Side chain replacements in a minibinder against Acb1

The target was Acb1, a viral protein that counters the bacterial CBASS defense system. The site in question was a patch of its surface where helical residues lie beside strands and loops.

Target sequence: MKINLDPIVTEPKGYVSVDLAFHQCERIRDILIEQGVTPIDDGKFHSTIAYDKDLGHVTLEQEIDPTTVYEGEVVAIELMGPIKDGKQSALAFVMRSDQLKEEHQRWLAAGYDHGWDDYVAHMSVAYDIDVEEGERMKDILKPFIGETFYFDNLSAAPVK

Starting minibinder, 84 residues long: MSERVKELLEEYMRLLREFSGLLTEGSSYDNFSPEAREVLERMADVYEELVELNADKLIPPADRPFLREMLRKIGGERIFRDEQ

Here is the predicted structure of the unmutated complex.
Amino acid sequence: MKINLDPIVTEPKGYVSVDLAFHQCERIRDILIEQGVTPIDDGKFHSTIAYDKDLGHVTLEQEIDPTTVYEGEVVAIELMGPIKDGKQSALAFVMRSDQLKEEHQRWLAAGYDHGWDDYVAHMSVAYDIDVEEGERMKDILKPFIGETFYFDNLSAAPVK
Amino acid sequence: MSERVKELLEEYMRLLREFSGLLTEGSSYDNFSPEAREVLERMADVYEELVELNADKLIPPADRPFLREMLRKIGGERIFRDEQ
Repeated sequence: MKINLDPIVTEPKGYVSVDLAFHQCERIRDILIEQGVTPIDDGKFHSTIAYDKDLGHVTLEQEIDPTTVYEGEVVAIELMGPIKDGKQSALAFVMRSDQLKEEHQRWLAAGYDHGWDDYVAHMSVAYDIDVEEGERMKDILKPFIGETFYFDNLSAAPVK
Repeated sequence: MSERVKELLEEYMRLLREFSGLLTEGSSYDNFSPEAREVLERMADVYEELVELNADKLIPPADRPFLREMLRKIGGERIFRDEQ
């Protein structure tokens, strides 16, 4: 690694994401709050495109078109991640999307090596939810199956 | 970004949240309550001021088709910039 004193130094940006359209965020947020479930980030939801916590030498500067809108068809609502003390890590929408998958592949081709085995387009809406409450919420959110979610604001940020 | 533009974007988000809360699962976007229509008209005013300040592009692209459709439903005379 080269220590560079030039004023143009780019920190590695190993976390690439897109944001759900605000009007869809508000619909989901309202449902969660009505049901007593705390929405992630006060209802500002995102979907991870690429994640590489060890991104050391890869160029972070991919071209980002600020006008690009990505579509994802909701195919399921799932409880995801480990269960700890009766709480599931996340309640998430699972999506089918050629656009999200294609964008993910673009960042892999740039040298990103995500921390998971397979890319599954998903969007978490609540963390650390009681398993029973999460199962109830799956039924309540089931009407979203078949809807198209719209994402924008493709961005890369440092891994925290 | 100017302080006024920031205030307008924040107001837009507050109005969107209020509008969403005035809709129910059985509501049609074609059949707004008087309260929801009033909120949409205020959103249109905020949008028009953003246009005047050349800041309307700061409304996210994924929300623009939704905003266009909602503004069309309450008054077709308001021109959404992307349709020029």

All structures and changes in binding described here were computed, and none was measured in the lab.

Trial 1 made the replacement F66L in the binder's third helix. The variant ranked below the starting sequence, which served as the first working design, in predicted binding. Neither could be placed reliably on the target, so there were no contacts to explain the drop.

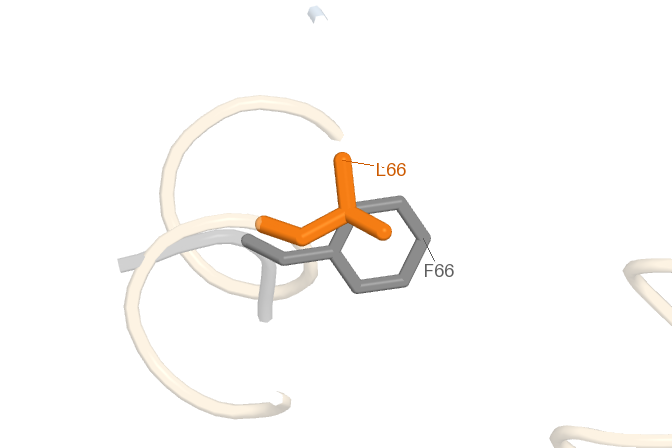
F66L with no target residue near enough to draw, in a color scheme with old side chains gray, new ones orange and target residues blue. Dashes in these pictures mark polar contacts in a single prediction; only those that persist from model to model count as bonds in the text.

Trial 2 put P60W in a binder loop, and the prediction was looser binding than the working design's. Tryptophan is much bulkier than proline and restrains the backbone less, but with the binding mode still uncertain, the cause stayed open.

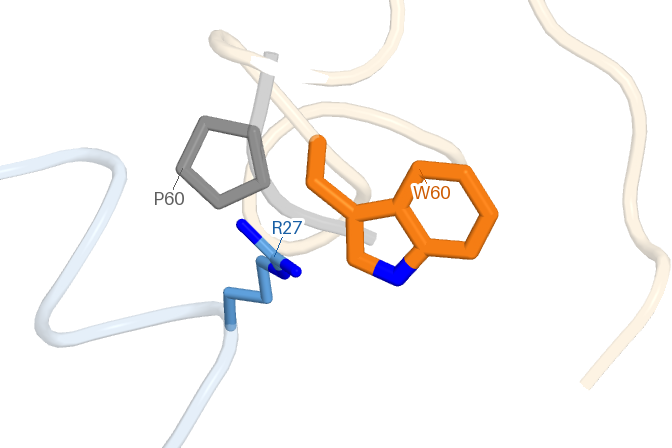
P60W near target R27, with the old binder overlaid on the new pose.

Trial 3 tried A62N in the third helix. Its predicted binding trailed that of the working design. Again there was no dependable complex to interpret, and the starting sequence stayed.

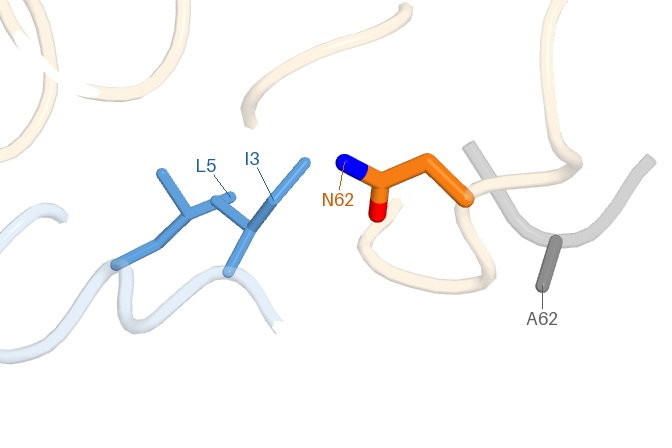
A62N near target I3 and L5, with the old binder overlaid on the new pose.

Trial 4 combined T24N+K57E, in the first helix and a loop respectively. The pair was expected to outbind the working design, and both replacements were carried forward. The binder now took a well-defined position, in which its N24 hydrogen bonded to the backbone of target R27 and rested against target I31. Binder E57 made no lasting contact. That points toward the asparagine, whose amide suits an exposed backbone group, but neither replacement was tested alone.

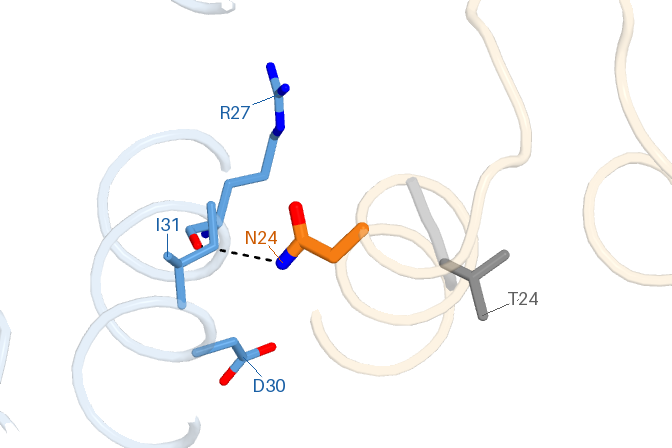
T24N with target R27, D30 and I31.

Trial 5 made Y29I in the loop after the first helix. Set against the working design, it was modelled as a roughly equivalent binder and was not kept. Y29 had hydrogen bonded to target R27, whereas isoleucine found no steady partner, and binder R17 now lay near the similarly charged target R29. The tyrosine's hydrogen bond therefore seemed dispensable.

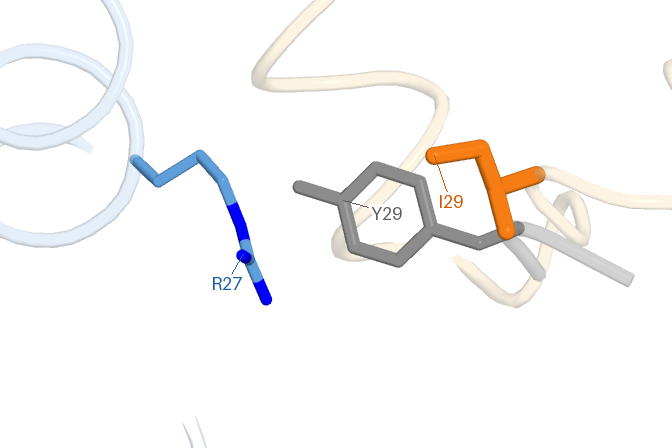
Y29I with target R27.

Trial 6 returned to the first helix with N24W, which ranked below the working design in predicted binding. Where asparagine had engaged target R27 and I31, the tryptophan variant could not be docked with any certainty. A large indole was probably a poor substitute for a compact amide so close to the target's backbone.

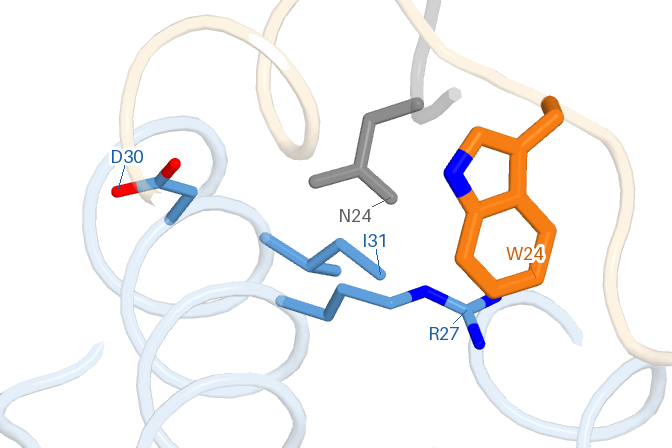
N24W overlaid on the earlier pose, with target R27, D30 and I31.

Trial 7 made P61G at the start of the third helix. This variant was predicted to bind far less tightly than the working design. Proline had nestled against target T67 and D152, and with glycine the binder lost its defined placement. Removing the ring plausibly cost both packing surface and backbone rigidity.

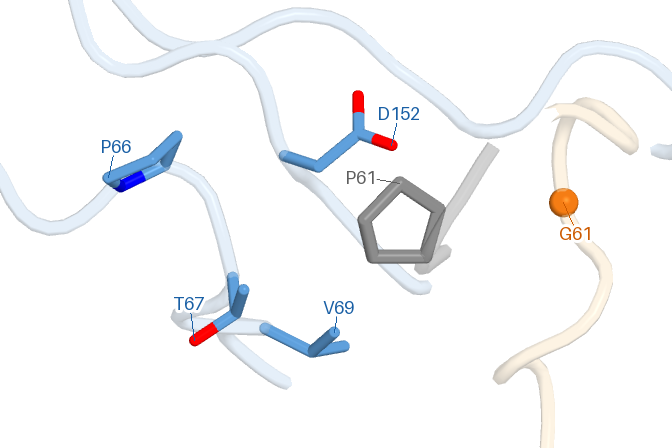
P61G overlaid on the earlier pose, with target P66, T67, V69 and D152.

Trial 8 changed the next residue with A62R. Computed binding fell far behind that of the working design. Alanine had sat among target A21, Y150, F151 and D152, with its backbone hydrogen bonded to D152. The arginine variant had no reliable pose, suggesting that a spot suited to a methyl group could not readily take a long, charged chain.

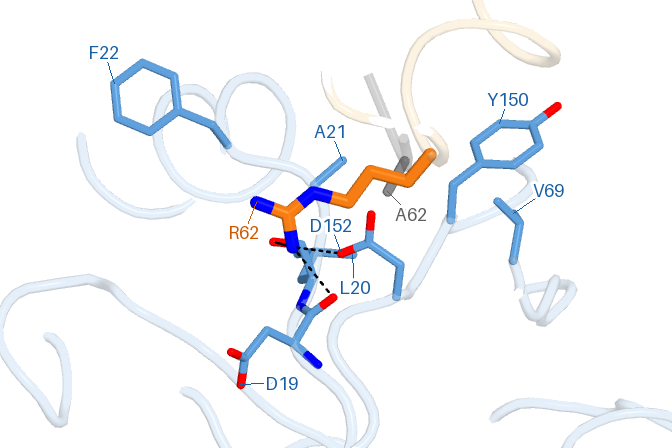
A62R with target residues including A21, Y150 and D152.

Trial 9 introduced P65V farther along the third helix. With valine there, the binder was expected to outbind the working design by a wide margin, and the replacement was kept. Proline had touched only target Y150, while valine reached both Y150 and V69. In the first helix, binder Y12 gained packing and a hydrogen bond with target H23, and binder L16 met target E26. Valine likely fitted the hydrophobic patch better, and removing a proline from within a helix may have helped the whole binder settle.

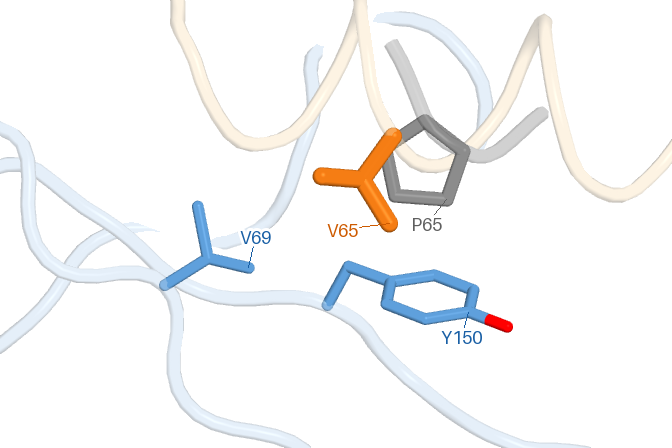
P65V with target V69 and Y150.

Trial 10 tested N24G in the first helix. Against the new working design, it was modelled as a far weaker binder. Asparagine had hydrogen bonded to both the backbone and the side chain of target R27 and touched I31, and glycine kept none of this. The contacts recently gained by binder Y12 and L16 also disappeared. Since both tryptophan and glycine fared poorly, the position appeared to need a polar group of modest reach.

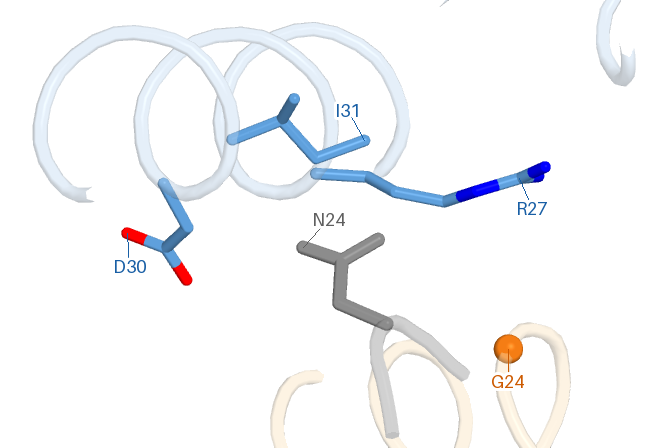
N24G with target R27, D30 and I31.

Trial 11 made S20H, a helical turn earlier, and it ranked far below the working design in predicted binding. Serine had lain against target E26 and R27, hydrogen bonding to their backbones and to D30. Histidine touched target H23, E26 and R27 but formed none of those bonds, and the same Y12 and L16 contacts were lost.

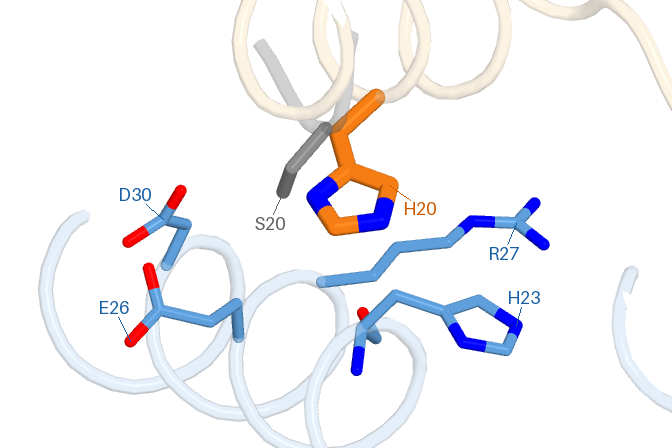
S20H with target H23, E26, R27 and D30.

Trial 12 tried S20Q, which was predicted to hold the target far less tightly than the working design did. Glutamine still touched target R27 but hydrogen bonded to the backbone of H23 instead. Binder D63 gained a bond to target H23, while the Y12 and L16 contacts went again. Both replacements of S20 suggested that only a small side chain lets the binder and target helices approach closely.

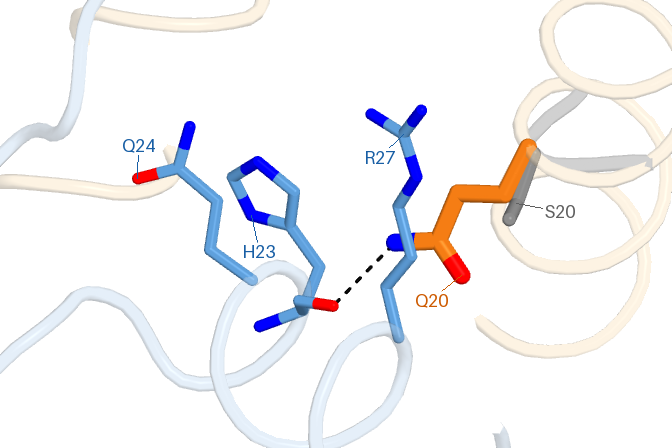
S20Q near target H23, Q24 and R27, with the old binder overlaid on the new pose.

Trial 13 placed D63L in the third helix. Its modelled binding trailed far behind the working design's. Aspartate had contacted target A21, F22 and H23 and hydrogen bonded to the backbone of the latter two. Leucine still touched A21 and H23, but its side chain cannot accept hydrogen bonds. Binder N24 gained packing against target R27, and the Y12 and L16 contacts were lost.

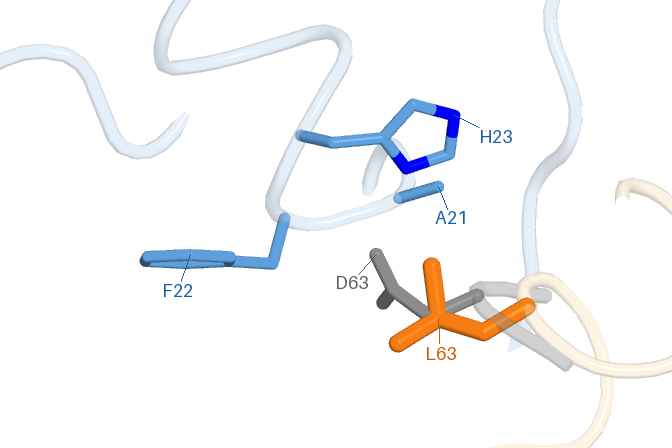
D63L with target A21, F22 and H23.

Trial 14 combined M43S+A62K, in the second and third helices. With both included, the binder was expected to underperform the working design badly. Serine gave up methionine's contact with target H23. Lysine kept alanine's contacts, reached target D19 and L20, and formed a salt bridge with D152. Elsewhere, binder N24 leaned on target R27 and binder Y29 bonded to target H23, but the Y12 and L16 contacts vanished. A new salt bridge was thus no guarantee of improvement, though the blame could not be divided between the replacements.

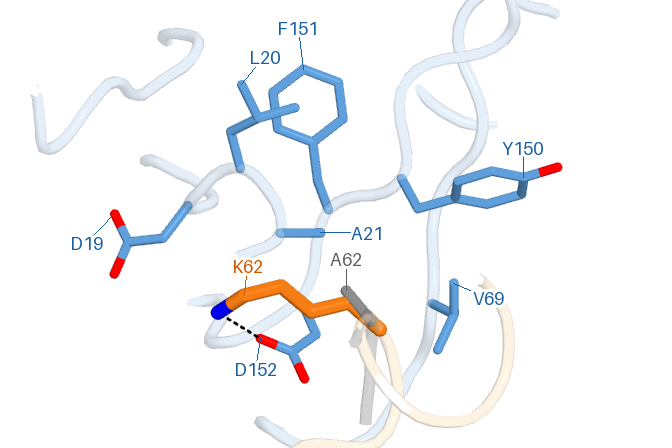
A62K with target residues including D19, L20, Y150 and D152.

Trial 15 made G21D in the first helix, giving a weaker predicted binder than the working design. Glycine had only grazed target D30, and aspartate put a second negative charge beside it, making repulsion a likely cause. Binder F19 and N24 picked up packing against target H23 and R27 respectively, while the Y12 and L16 contacts dropped out.

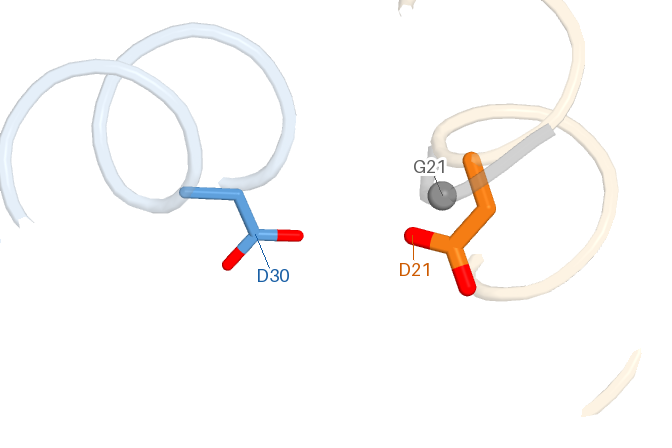
G21D with target D30.

Trial 16 revisited the loop with Y29V. It ranked above the working design in predicted binding and was carried forward. Valine kept the contact that tyrosine had by then made with target E147 and lost the hydrogen bond to R27, while binder N24 gained packing against R27. As with Y29I, that bond seemed expendable. The contacts did not settle why valine helped where isoleucine had not, and isoleucine was tested before P65V was present.

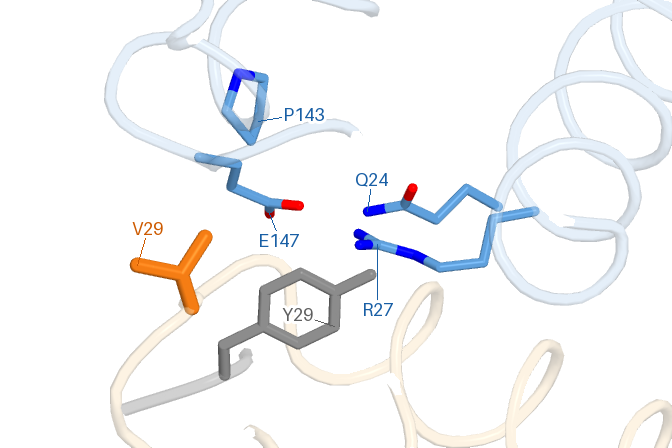
Y29V with target Q24, R27, P143 and E147.

Trial 17 made D63Q in the third helix, and the variant was predicted to bind far less tightly than the working design. Glutamine touched only target H23, losing aspartate's packing with A21 and F22 and its backbone hydrogen bonds. The Y12 and L16 contacts went too. Together with D63L, this implied that the target's backbone favored a short carboxylate, and that polarity alone was not enough.

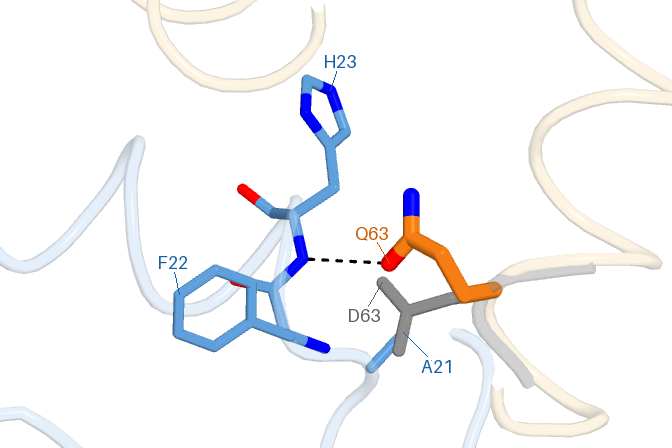
D63Q with target A21, F22 and H23.

The best design overall carried T24N+Y29V+K57E+P65V. It had a confidently modelled interface and ranked far above the start in predicted binding.

Final sequence: MSERVKELLEEYMRLLREFSGLLNEGSSVDNFSPEAREVLERMADVYEELVELNADELIPPADRVFLREMLRKIGGERIFRDEQ

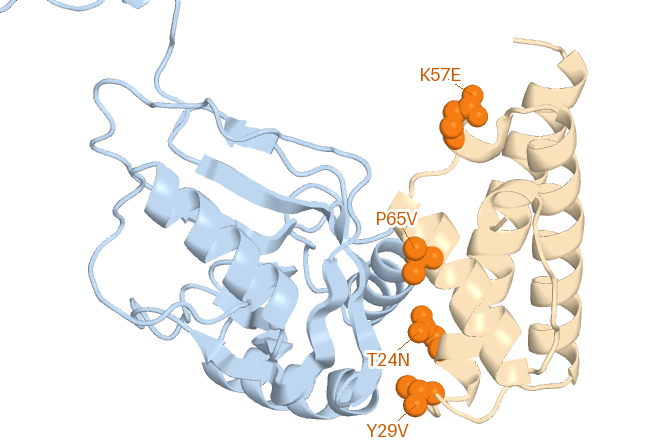
The final complex, with the target pale blue, the binder pale orange and the side chains that differ from the start as orange spheres.

On the binder's first helix, the predictions favored compact polar residues, S20 and N24, that could hydrogen bond to the target's backbone at R27. Nearby, binder Y12, M13 and L16, with M43 from the second helix, covered target F22 and H23 with aromatic and hydrophobic surface, and binder R17 formed a salt bridge with target E26. In the loop, valine was preferred to tyrosine at position 29, against target E147.

On the third helix, they favored a rigid P61 against target T67 and D152, a small A62, the carboxylate of D63 at the backbone of target F22 and H23, and a hydrophobic V65 against target V69 and Y150. Binder F66 and E69 also lay against Y150. The predictions argued against larger side chains at binder positions 20 and 62, glycine at 24 or 61, tryptophan at 24, leucine or glutamine at 63, and a negative charge at 21, next to target D30.